The target is a Crp/Fnr family transcriptional regulator from Cyanobacteriota.

Target sequence: MTVSSANVPAIAIEAIVQRIFAFRQITPLDRRLLKSAMLSANRLNEKDRCQINRVHQGIQDGLILVVE

Starting nanobody, numbered sequentially along the chain: QVQLVESGGGSVQAGGSLRLSCAASGKTFSIKIVGWFRQAPGKEREGVAALLTGFGFDYYADSVKGRFTVSLDNAKNTVYLQMNSLKPEDTALYYCAAGTDILGRVLSPSDYDYWGQGTQVTVSA

Computed backbone of the complex, before any changes:
């Protein structure tokens, strides 16, 4: 086996968002992962932008609990 | 639909501090991102700091990291930019901006819908 651990793929925004909506909670880990994924400008495609805005709206509406 | 009014600009010696304020009014619940931009004479307007209001994510231009902090007081609908360890190259007209959609270009002026009039910051050597 010659595969290096350096090939671990980045966590997709969609997967993080699916977890958030499934549990109706956003955890500190979720926030770190989302912030990292959004770090570079111009990296949000239309699908990811839609997912991020859905989470924002859910937090603002009180449908998603912010866990500290 | 959203009005932004900056204040807190002024003159300060290098190494000093200033805090800019941006009071928002109107349909402020629709704001998802706020940002601070600056424009020095002869230069293009550049992003300085941004804050995603629901998430609380803050972002900074490399030139100000560690010196500037953006924050939000939801009760007052006011965004702040704390500027510490100021340098002459920070001299510029500073603008507050707000966006109603998160487009992913948090330090790009094109992502923002509403703009304040600007407040001057002058840092002398």
């Amino acid at each position: 086996m010659t595969v290096s651990s350096a090939n671990v793929p980045a966590i997709a925004i969609e997967a993080i968002v699916q977890r958030i909506f499934a549990f109706r909670q956003i955890t500190p880990l979720d926030r770190r992962l989302l912030k990292s994924a959004m770090l570079s400008a111009n990296r949000l495609n239309e699908k990811d932008r839609c997912q991020i805005n859905r989470v924002h709206q859910g937090i603002q509406d009180g449908l998603i609990l912010v866990v500290e | 639909q959203v009005q932004l009014v900056e204040s807190g600009g002024g003159s300060v010696q290098a190494g000093g501090s200033l805090r800019l304020s941006c009071a928002a009014s109107g349909k402020t619940f629709s704001i998802k991102i706020v940002g601070w931009f600056r424009q020095a004479p002869g230069k293009e307007r550049e992003g300085v700091a941004a804050l995603l209001t629901g998430f609380g994510f803050d972002y900074y231009a490399d030139s100000v990291k560690g010196r500037f902090t953006v924050s939000l007081d939801n009760a007052k609908n006011t965004v702040y930019l704390q500027m510490n360890s100021l340098k002459p190259e920070d001299t510029a007209l500073y603008y507050c901006a707000a966006g109603t959609d998160i487009l992913g270009r948090v330090l790009s002026p094109s992502d923002y819908d509403y703009w304040g009039q600007g407040t001057q910051v002058t840092v002398s050597a």

All structures here are model-generated, and the binding effects are predicted from them rather than measured.

## Candidate 1

How would p.Phe29Asp/p.Phe57Asp change the interaction with the target? It is predicted to weaken it. Binder Phe57, in CDR2, lies against the target's helical Arg31, Leu34, Lys35 and Met38, whereas aspartate only grazes Arg31 and Lys35. In CDR1, position 29 keeps its backbone hydrogen bond to target Gln60, so the lost ring at 57 is the likelier cause.

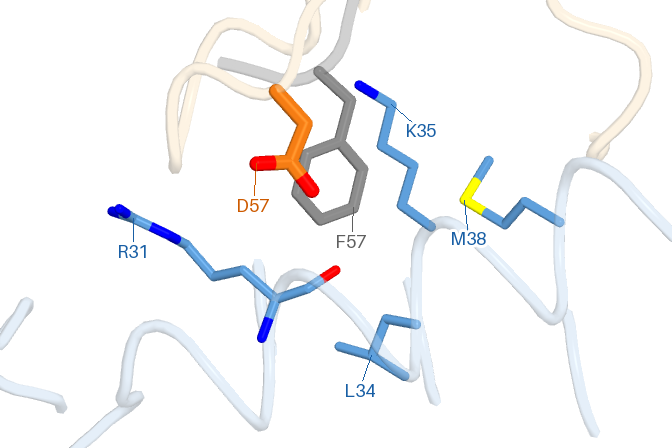
p.Phe57Asp beside target Arg31, Leu34, Lys35 and Met38, with the old side chain gray, the new one orange and target residues blue. Each close-up shows one of several predicted models, with close polar atoms joined by dashes; the text follows the consensus of the predictions, so the two can differ.

## Candidate 2

Does p.Phe29Ser/p.Leu103Ser/p.Arg105Asn affect binding? It doesn't appear to in the prediction. The backbone bond from binder position 29 survives. In CDR3, Ser103 and Asn105 retain little of their predecessors' packing against target Arg49 and Asn42, suggesting that those contacts contribute little. The starting design remains the parent.

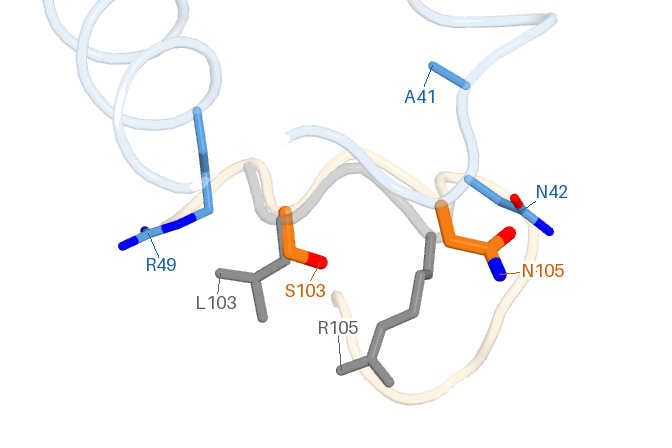
p.Leu103Ser/p.Arg105Asn near target Ala41, Asn42 and Arg49.

## Candidate 3

What is the binding consequence of p.Ile102Phe? Reduced predicted binding. Binder Ile102, in CDR3, rests on target Ile52 and His56, and its backbone hydrogen-bonds to Asn53. Phenylalanine reaches target Met38 and keeps Ile52 but gives up the others. Extra hydrophobic bulk apparently cannot make up for leaving those polar partners.

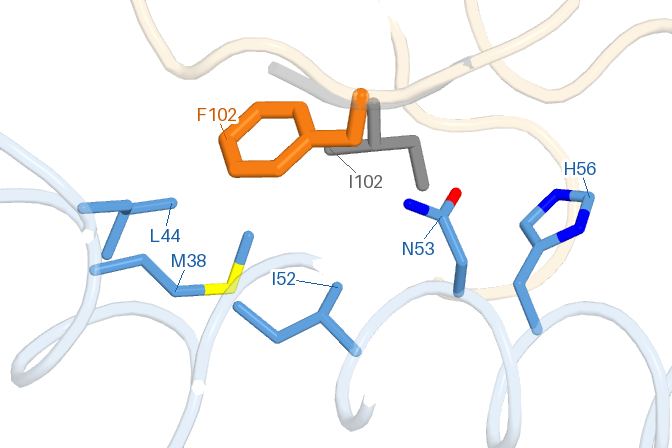
p.Ile102Phe among target Met38, Ile52, Asn53 and His56.

## Candidate 4

Would p.Gly54Arg bind better or worse than the parent? Neither; it is predicted to be about the same. This CDR2 position keeps its backbone bond to target His56, and arginine adds packing against His56, Ile59 and Gln60. Ordering such a flexible side chain may cost what the contacts gain, and glycine stays.

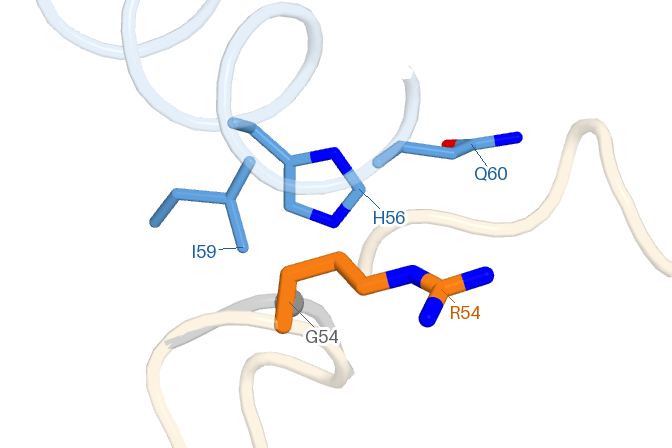
p.Gly54Arg beside target His56, Ile59 and Gln60.

## Candidate 5

How would p.Phe57Tyr change the interaction? It is expected to weaken it greatly, and no reliable binding pose emerges. Tyrosine adds only a hydroxyl, so the binder ring's seat against target Leu34 and Met38 may have no room or partner for a polar group.

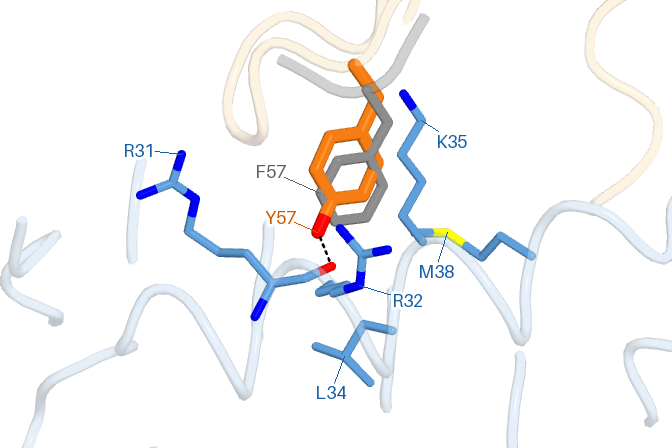
p.Phe57Tyr with target Arg31, Leu34, Lys35 and Met38.

## Candidate 6

Does p.Leu52Phe/p.Thr53His/p.Leu103Gln affect binding? It seems to: predicted binding weakens. Binder Phe52 still meets target Met38, His53 bonds to target His56 through backbone instead of side chain, and Gln103 trades target Arg49 for a hydrogen bond to Arg43. Nearby, binder Asp58 loses its salt bridge to target Lys35, and Phe57 leaves Met38. Bulkier residues may unsettle CDR2, though no mutation is isolated.

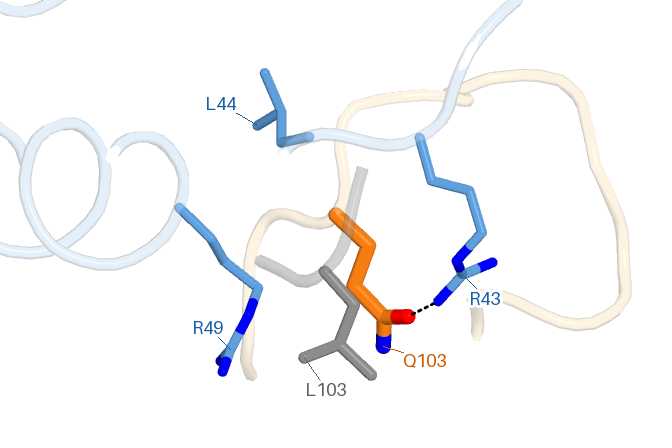
p.Leu103Gln near target Arg43, Leu44 and Arg49.

## Candidate 7

What does p.Ile31Gln/p.Tyr59Trp mean for binding? Reduced predicted binding, with no dependable pose. In the parent, binder Ile31 only brushes target His56, while Tyr59 in CDR2 lies on target Lys35 and Leu39. Tryptophan may fit that surface poorly, but either mutation could be responsible.

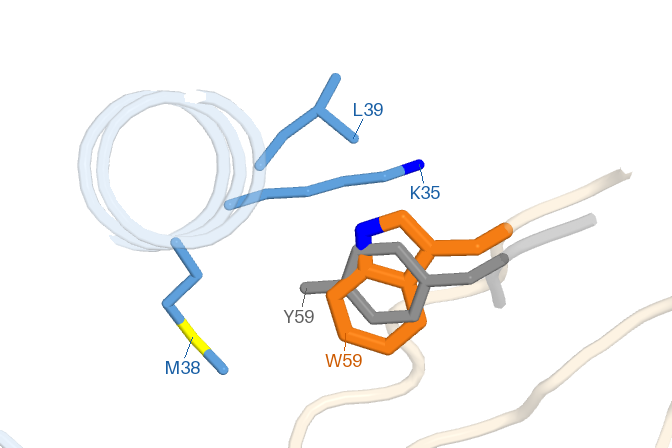
p.Tyr59Trp beside target Lys35, Met38 and Leu39.

## Candidate 8

Would p.Arg105Leu bind better or worse than the parent? Better, the prediction says. Binder Arg105 sits against Asn42 in a target loop, whereas leucine settles on the helix at Lys35 and Leu39. Covering nonpolar surface plausibly helps, as may removing a positive charge near target Lys35 and Arg43. This candidate becomes the parent.

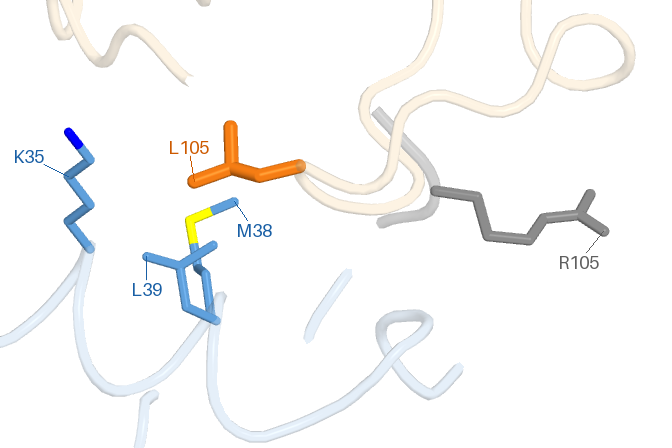
p.Arg105Leu near target Lys35, Met38 and Leu39, with the old binder laid onto the new pose.

## Candidate 9

How would p.Lys32Ser change the interaction? It is predicted to weaken it sharply. Binder Lys32, in CDR1, lies along target His56 and hydrogen-bonds to Asn53. Serine still touches His56 and bonds to it instead, but is probably too short to reach Asn53.

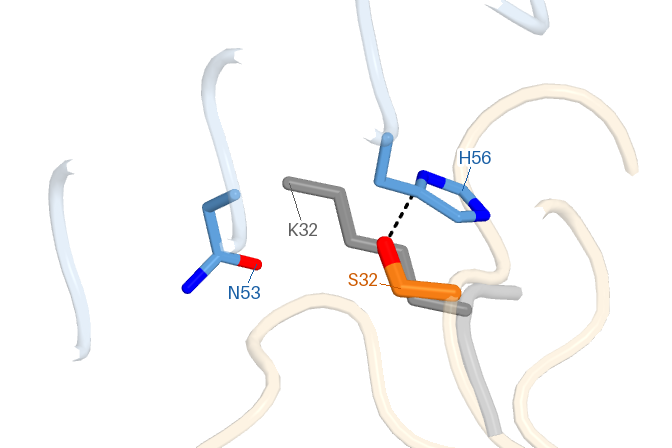
p.Lys32Ser beside target Asn53 and His56.

## Candidate 10

Does p.Gly54Asn/p.Asp58Asn/p.Asp111Glu affect binding? It seems to: predicted binding falls steeply, and the binder docks differently. Binder Asp58 holds target Lys35 by a salt bridge and a backbone hydrogen bond, but neutral Asn58 has no stable partner. Asn54 only skims target Arg49, and CDR3 position 111 switches its salt bridge from target Arg43 to Arg31. Losing the charge at 58 is a plausible but unproven cause.

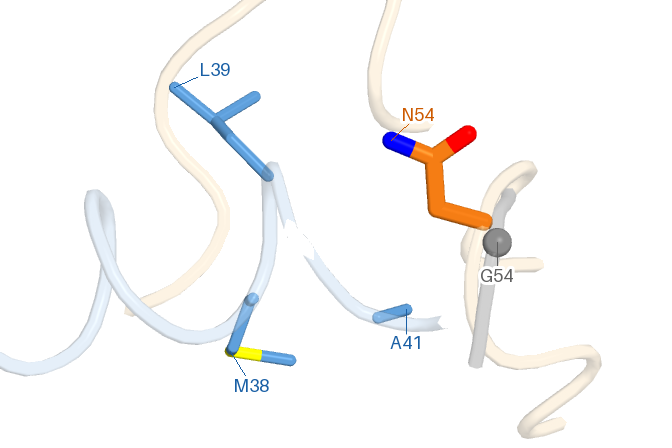
p.Gly54Asn with target Met38, Leu39 and Ala41, the old binder laid onto the new pose.

## Candidate 11

What is the binding consequence of p.Phe57Glu/p.Gly104Val? Greatly reduced predicted binding, without a trustworthy pose. Binder Gly104 in CDR3 lies just at the edge of target Met38 and Leu44, where valine might crowd. Glutamate removes the ring at 57, and its charge could suit target Arg31 and Lys35 but not Leu34 and Met38.

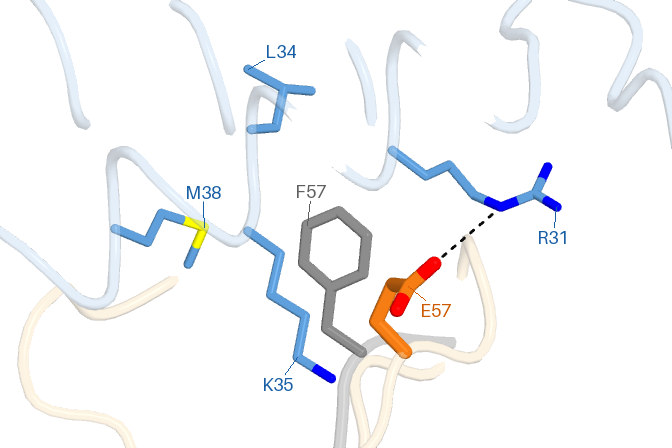
p.Phe57Glu with target Arg31, Leu34, Lys35 and Met38.

## Candidate 12

Would p.Lys32Leu bind better or worse than the parent? Far worse, by prediction. The binder shifts pose, leaving Leu32 away from target Asn53 and His56 and in faint contact with Met38. Leucine cannot hydrogen-bond through its side chain, so hydrophobicity alone seems insufficient here.

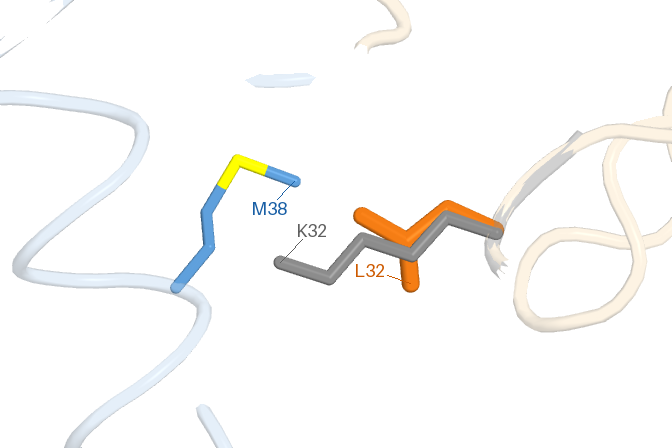
p.Lys32Leu near target Met38, with the old binder laid onto the new pose.

## Candidate 13

How would p.Lys32His change the interaction? It is expected to weaken it severely, with the binder's placement left uncertain. Histidine can hydrogen-bond, but it is shorter and stiffer than lysine and mostly neutral. The link to target Asn53 may require reach, positive charge or both.

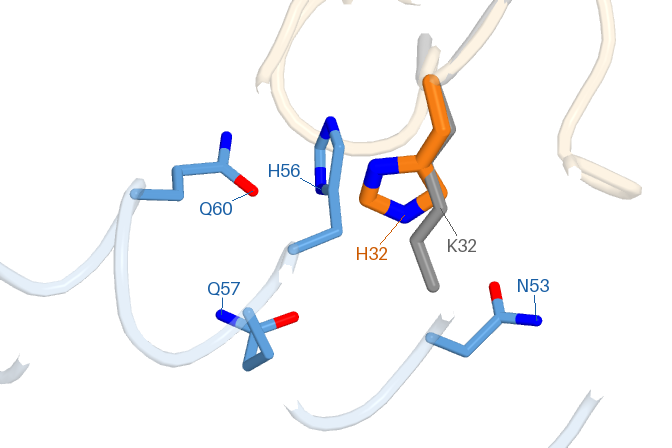
p.Lys32His near target Asn53, His56, Gln57 and Gln60, with the variant laid onto the earlier design's pose.

## Candidate 14

Does p.Phe55Ser affect binding? It seems to: predicted binding weakens drastically, and no convincing pose is found. Binder Phe55, in CDR2, nestles among target Ile26, Leu34, Ile52, Val55, His56 and Ile59. Small, polar serine cannot fill this largely hydrophobic patch, which suggests that the ring is a central anchor.

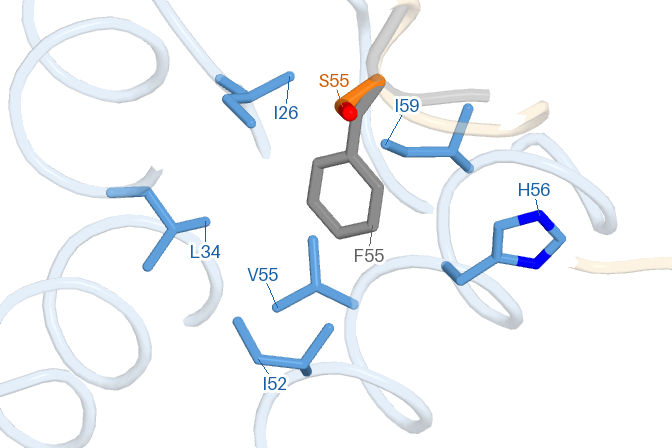
p.Phe55Ser among target Ile26, Leu34, Ile52, Val55, His56 and Ile59, with the variant laid onto the earlier design's pose.

## Candidate 15

What does p.Ile31His/p.Asp101Ser mean for binding? Much reduced predicted binding, with no reliable pose. Binder Asp101, in CDR3, hydrogen-bonds to target Asn53 in the parent, and serine is shorter and uncharged. Ile31 makes little target contact but could support CDR1's shape, so the cause stays unresolved.

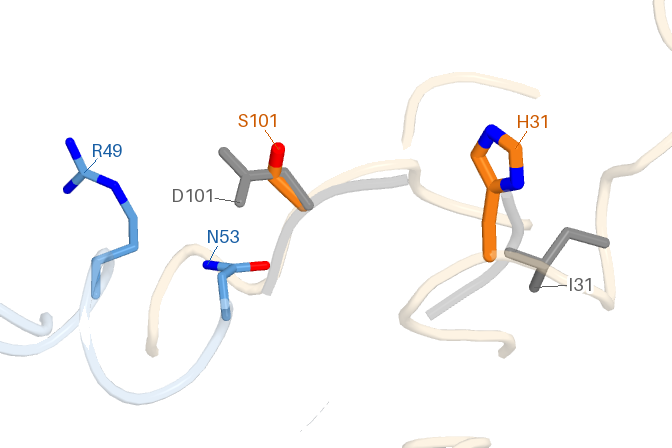
p.Asp101Ser/p.Ile31His with target Arg49 and Asn53.

## Candidate 16

Would p.Gly54Asn/p.Ile102Phe bind better or worse than the parent? It is predicted to be far worse, and its pose is uncertain. The parent's Ile102 fits against target Ile52, Asn53 and His56, while Gly54 hardly meets the target. Phe102 alone was already unfavorable in the starting design; Asn54's share is unknown.

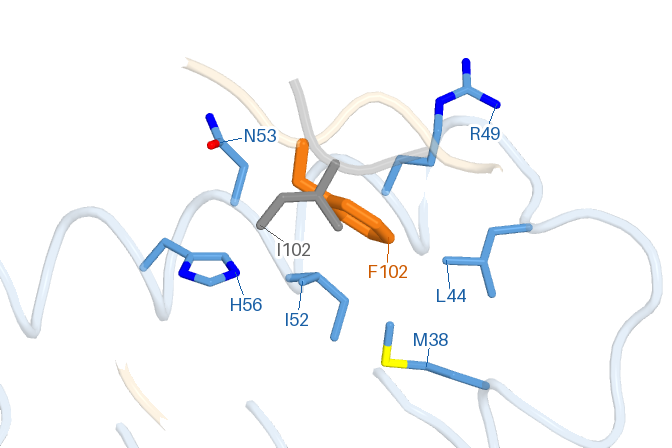
p.Ile102Phe among target Met38, Ile52, Asn53 and His56.

## Candidate 17

How would p.Ile102Tyr/p.Asp111Ser change the interaction? It is predicted to strengthen it. Binder Tyr102 keeps the packing on target Ile52 and Asn53 and hydrogen-bonds to His56, which phenylalanine's side chain cannot do. Ser111 gives up the salt bridge to target Arg43. Binder Phe55 and Tyr59 gain hydrogen bonds to target Arg31 and Lys35, while Phe29 and Thr53 lose theirs. The tyrosine hydroxyl is a plausible source of the gain, though not isolated. Both mutations pass into the new parent.

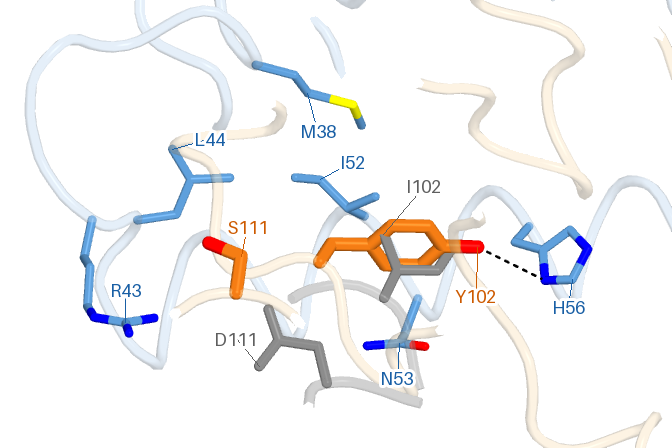
p.Ile102Tyr/p.Asp111Ser near target Arg43, Ile52, Asn53 and His56.

## Candidate 18

Does p.Lys32Arg/p.Thr53Pro/p.Leu105Gly affect binding? It seems to: predicted binding improves. Binder Arg32 preserves the bond to target Asn53 and lies along His56. Position 53 has no lasting target contact before or after. Leu105, which in this parent rests on target Ala41, Asn42 and Arg43, gives way to a glycine that bonds backbone to backbone with target Met38 and Ser40. Binder Val106 bonds likewise to Met38 and packs against it and Leu39. Glycine may let CDR3 lie closer, although credit cannot be divided. All three mutations are kept.

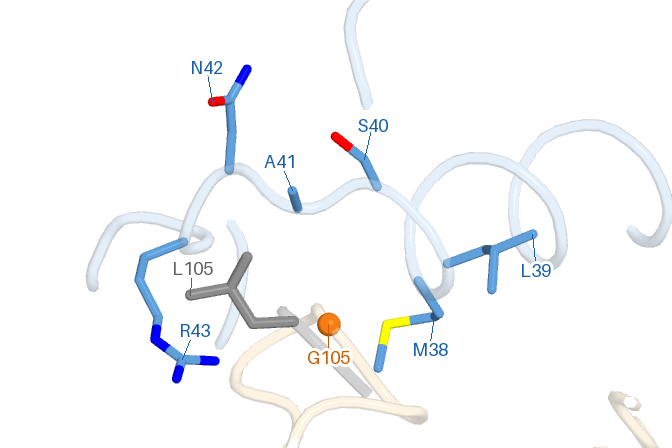
p.Leu105Gly beside target Met38, Leu39, Ser40, Ala41, Asn42 and Arg43.

## What the target favors

Candidate 18 is the best design overall, with a confidently modelled interface and far better predicted binding than the start. It carries p.Lys32Arg/p.Thr53Pro/p.Ile102Tyr/p.Arg105Gly/p.Asp111Ser.

Final sequence: QVQLVESGGGSVQAGGSLRLSCAASGKTFSIRIVGWFRQAPGKEREGVAALLPGFGFDYYADSVKGRFTVSLDNAKNTVYLQMNSLKPEDTALYYCAAGTDYLGGVLSPSSYDYWGQGTQVTVSA

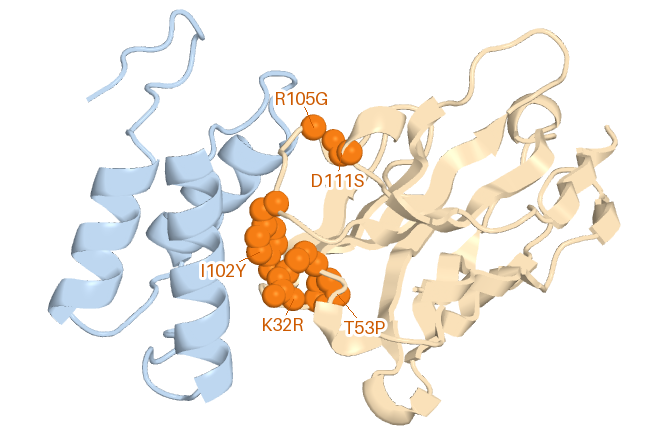
The final complex, with the target pale blue, the binder pale orange and side chains that differ from the start as orange spheres.

The predictions favor phenylalanine at binder positions 55 and 57, the first against target Ile52, Val55, His56 and Ile59, the second against Arg31, Leu34 and Lys35. Around target Asn53 and His56, they favor a long, positive side chain at binder 32 and, with less certainty, tyrosine at 102. Binder Asp58 and Asp101 pair with target Lys35 and Arg49, and Tyr59 covers Lys35 and Leu39; these look worth keeping, though none was changed alone. At binder 105, leucine is preferred to arginine, and glycine accompanies close backbone pairing with the target in the best design.

The predictions argue against serine at binder 55, a hydroxyl or acid at 57, short or nonpolar residues at 32, and phenylalanine at 102.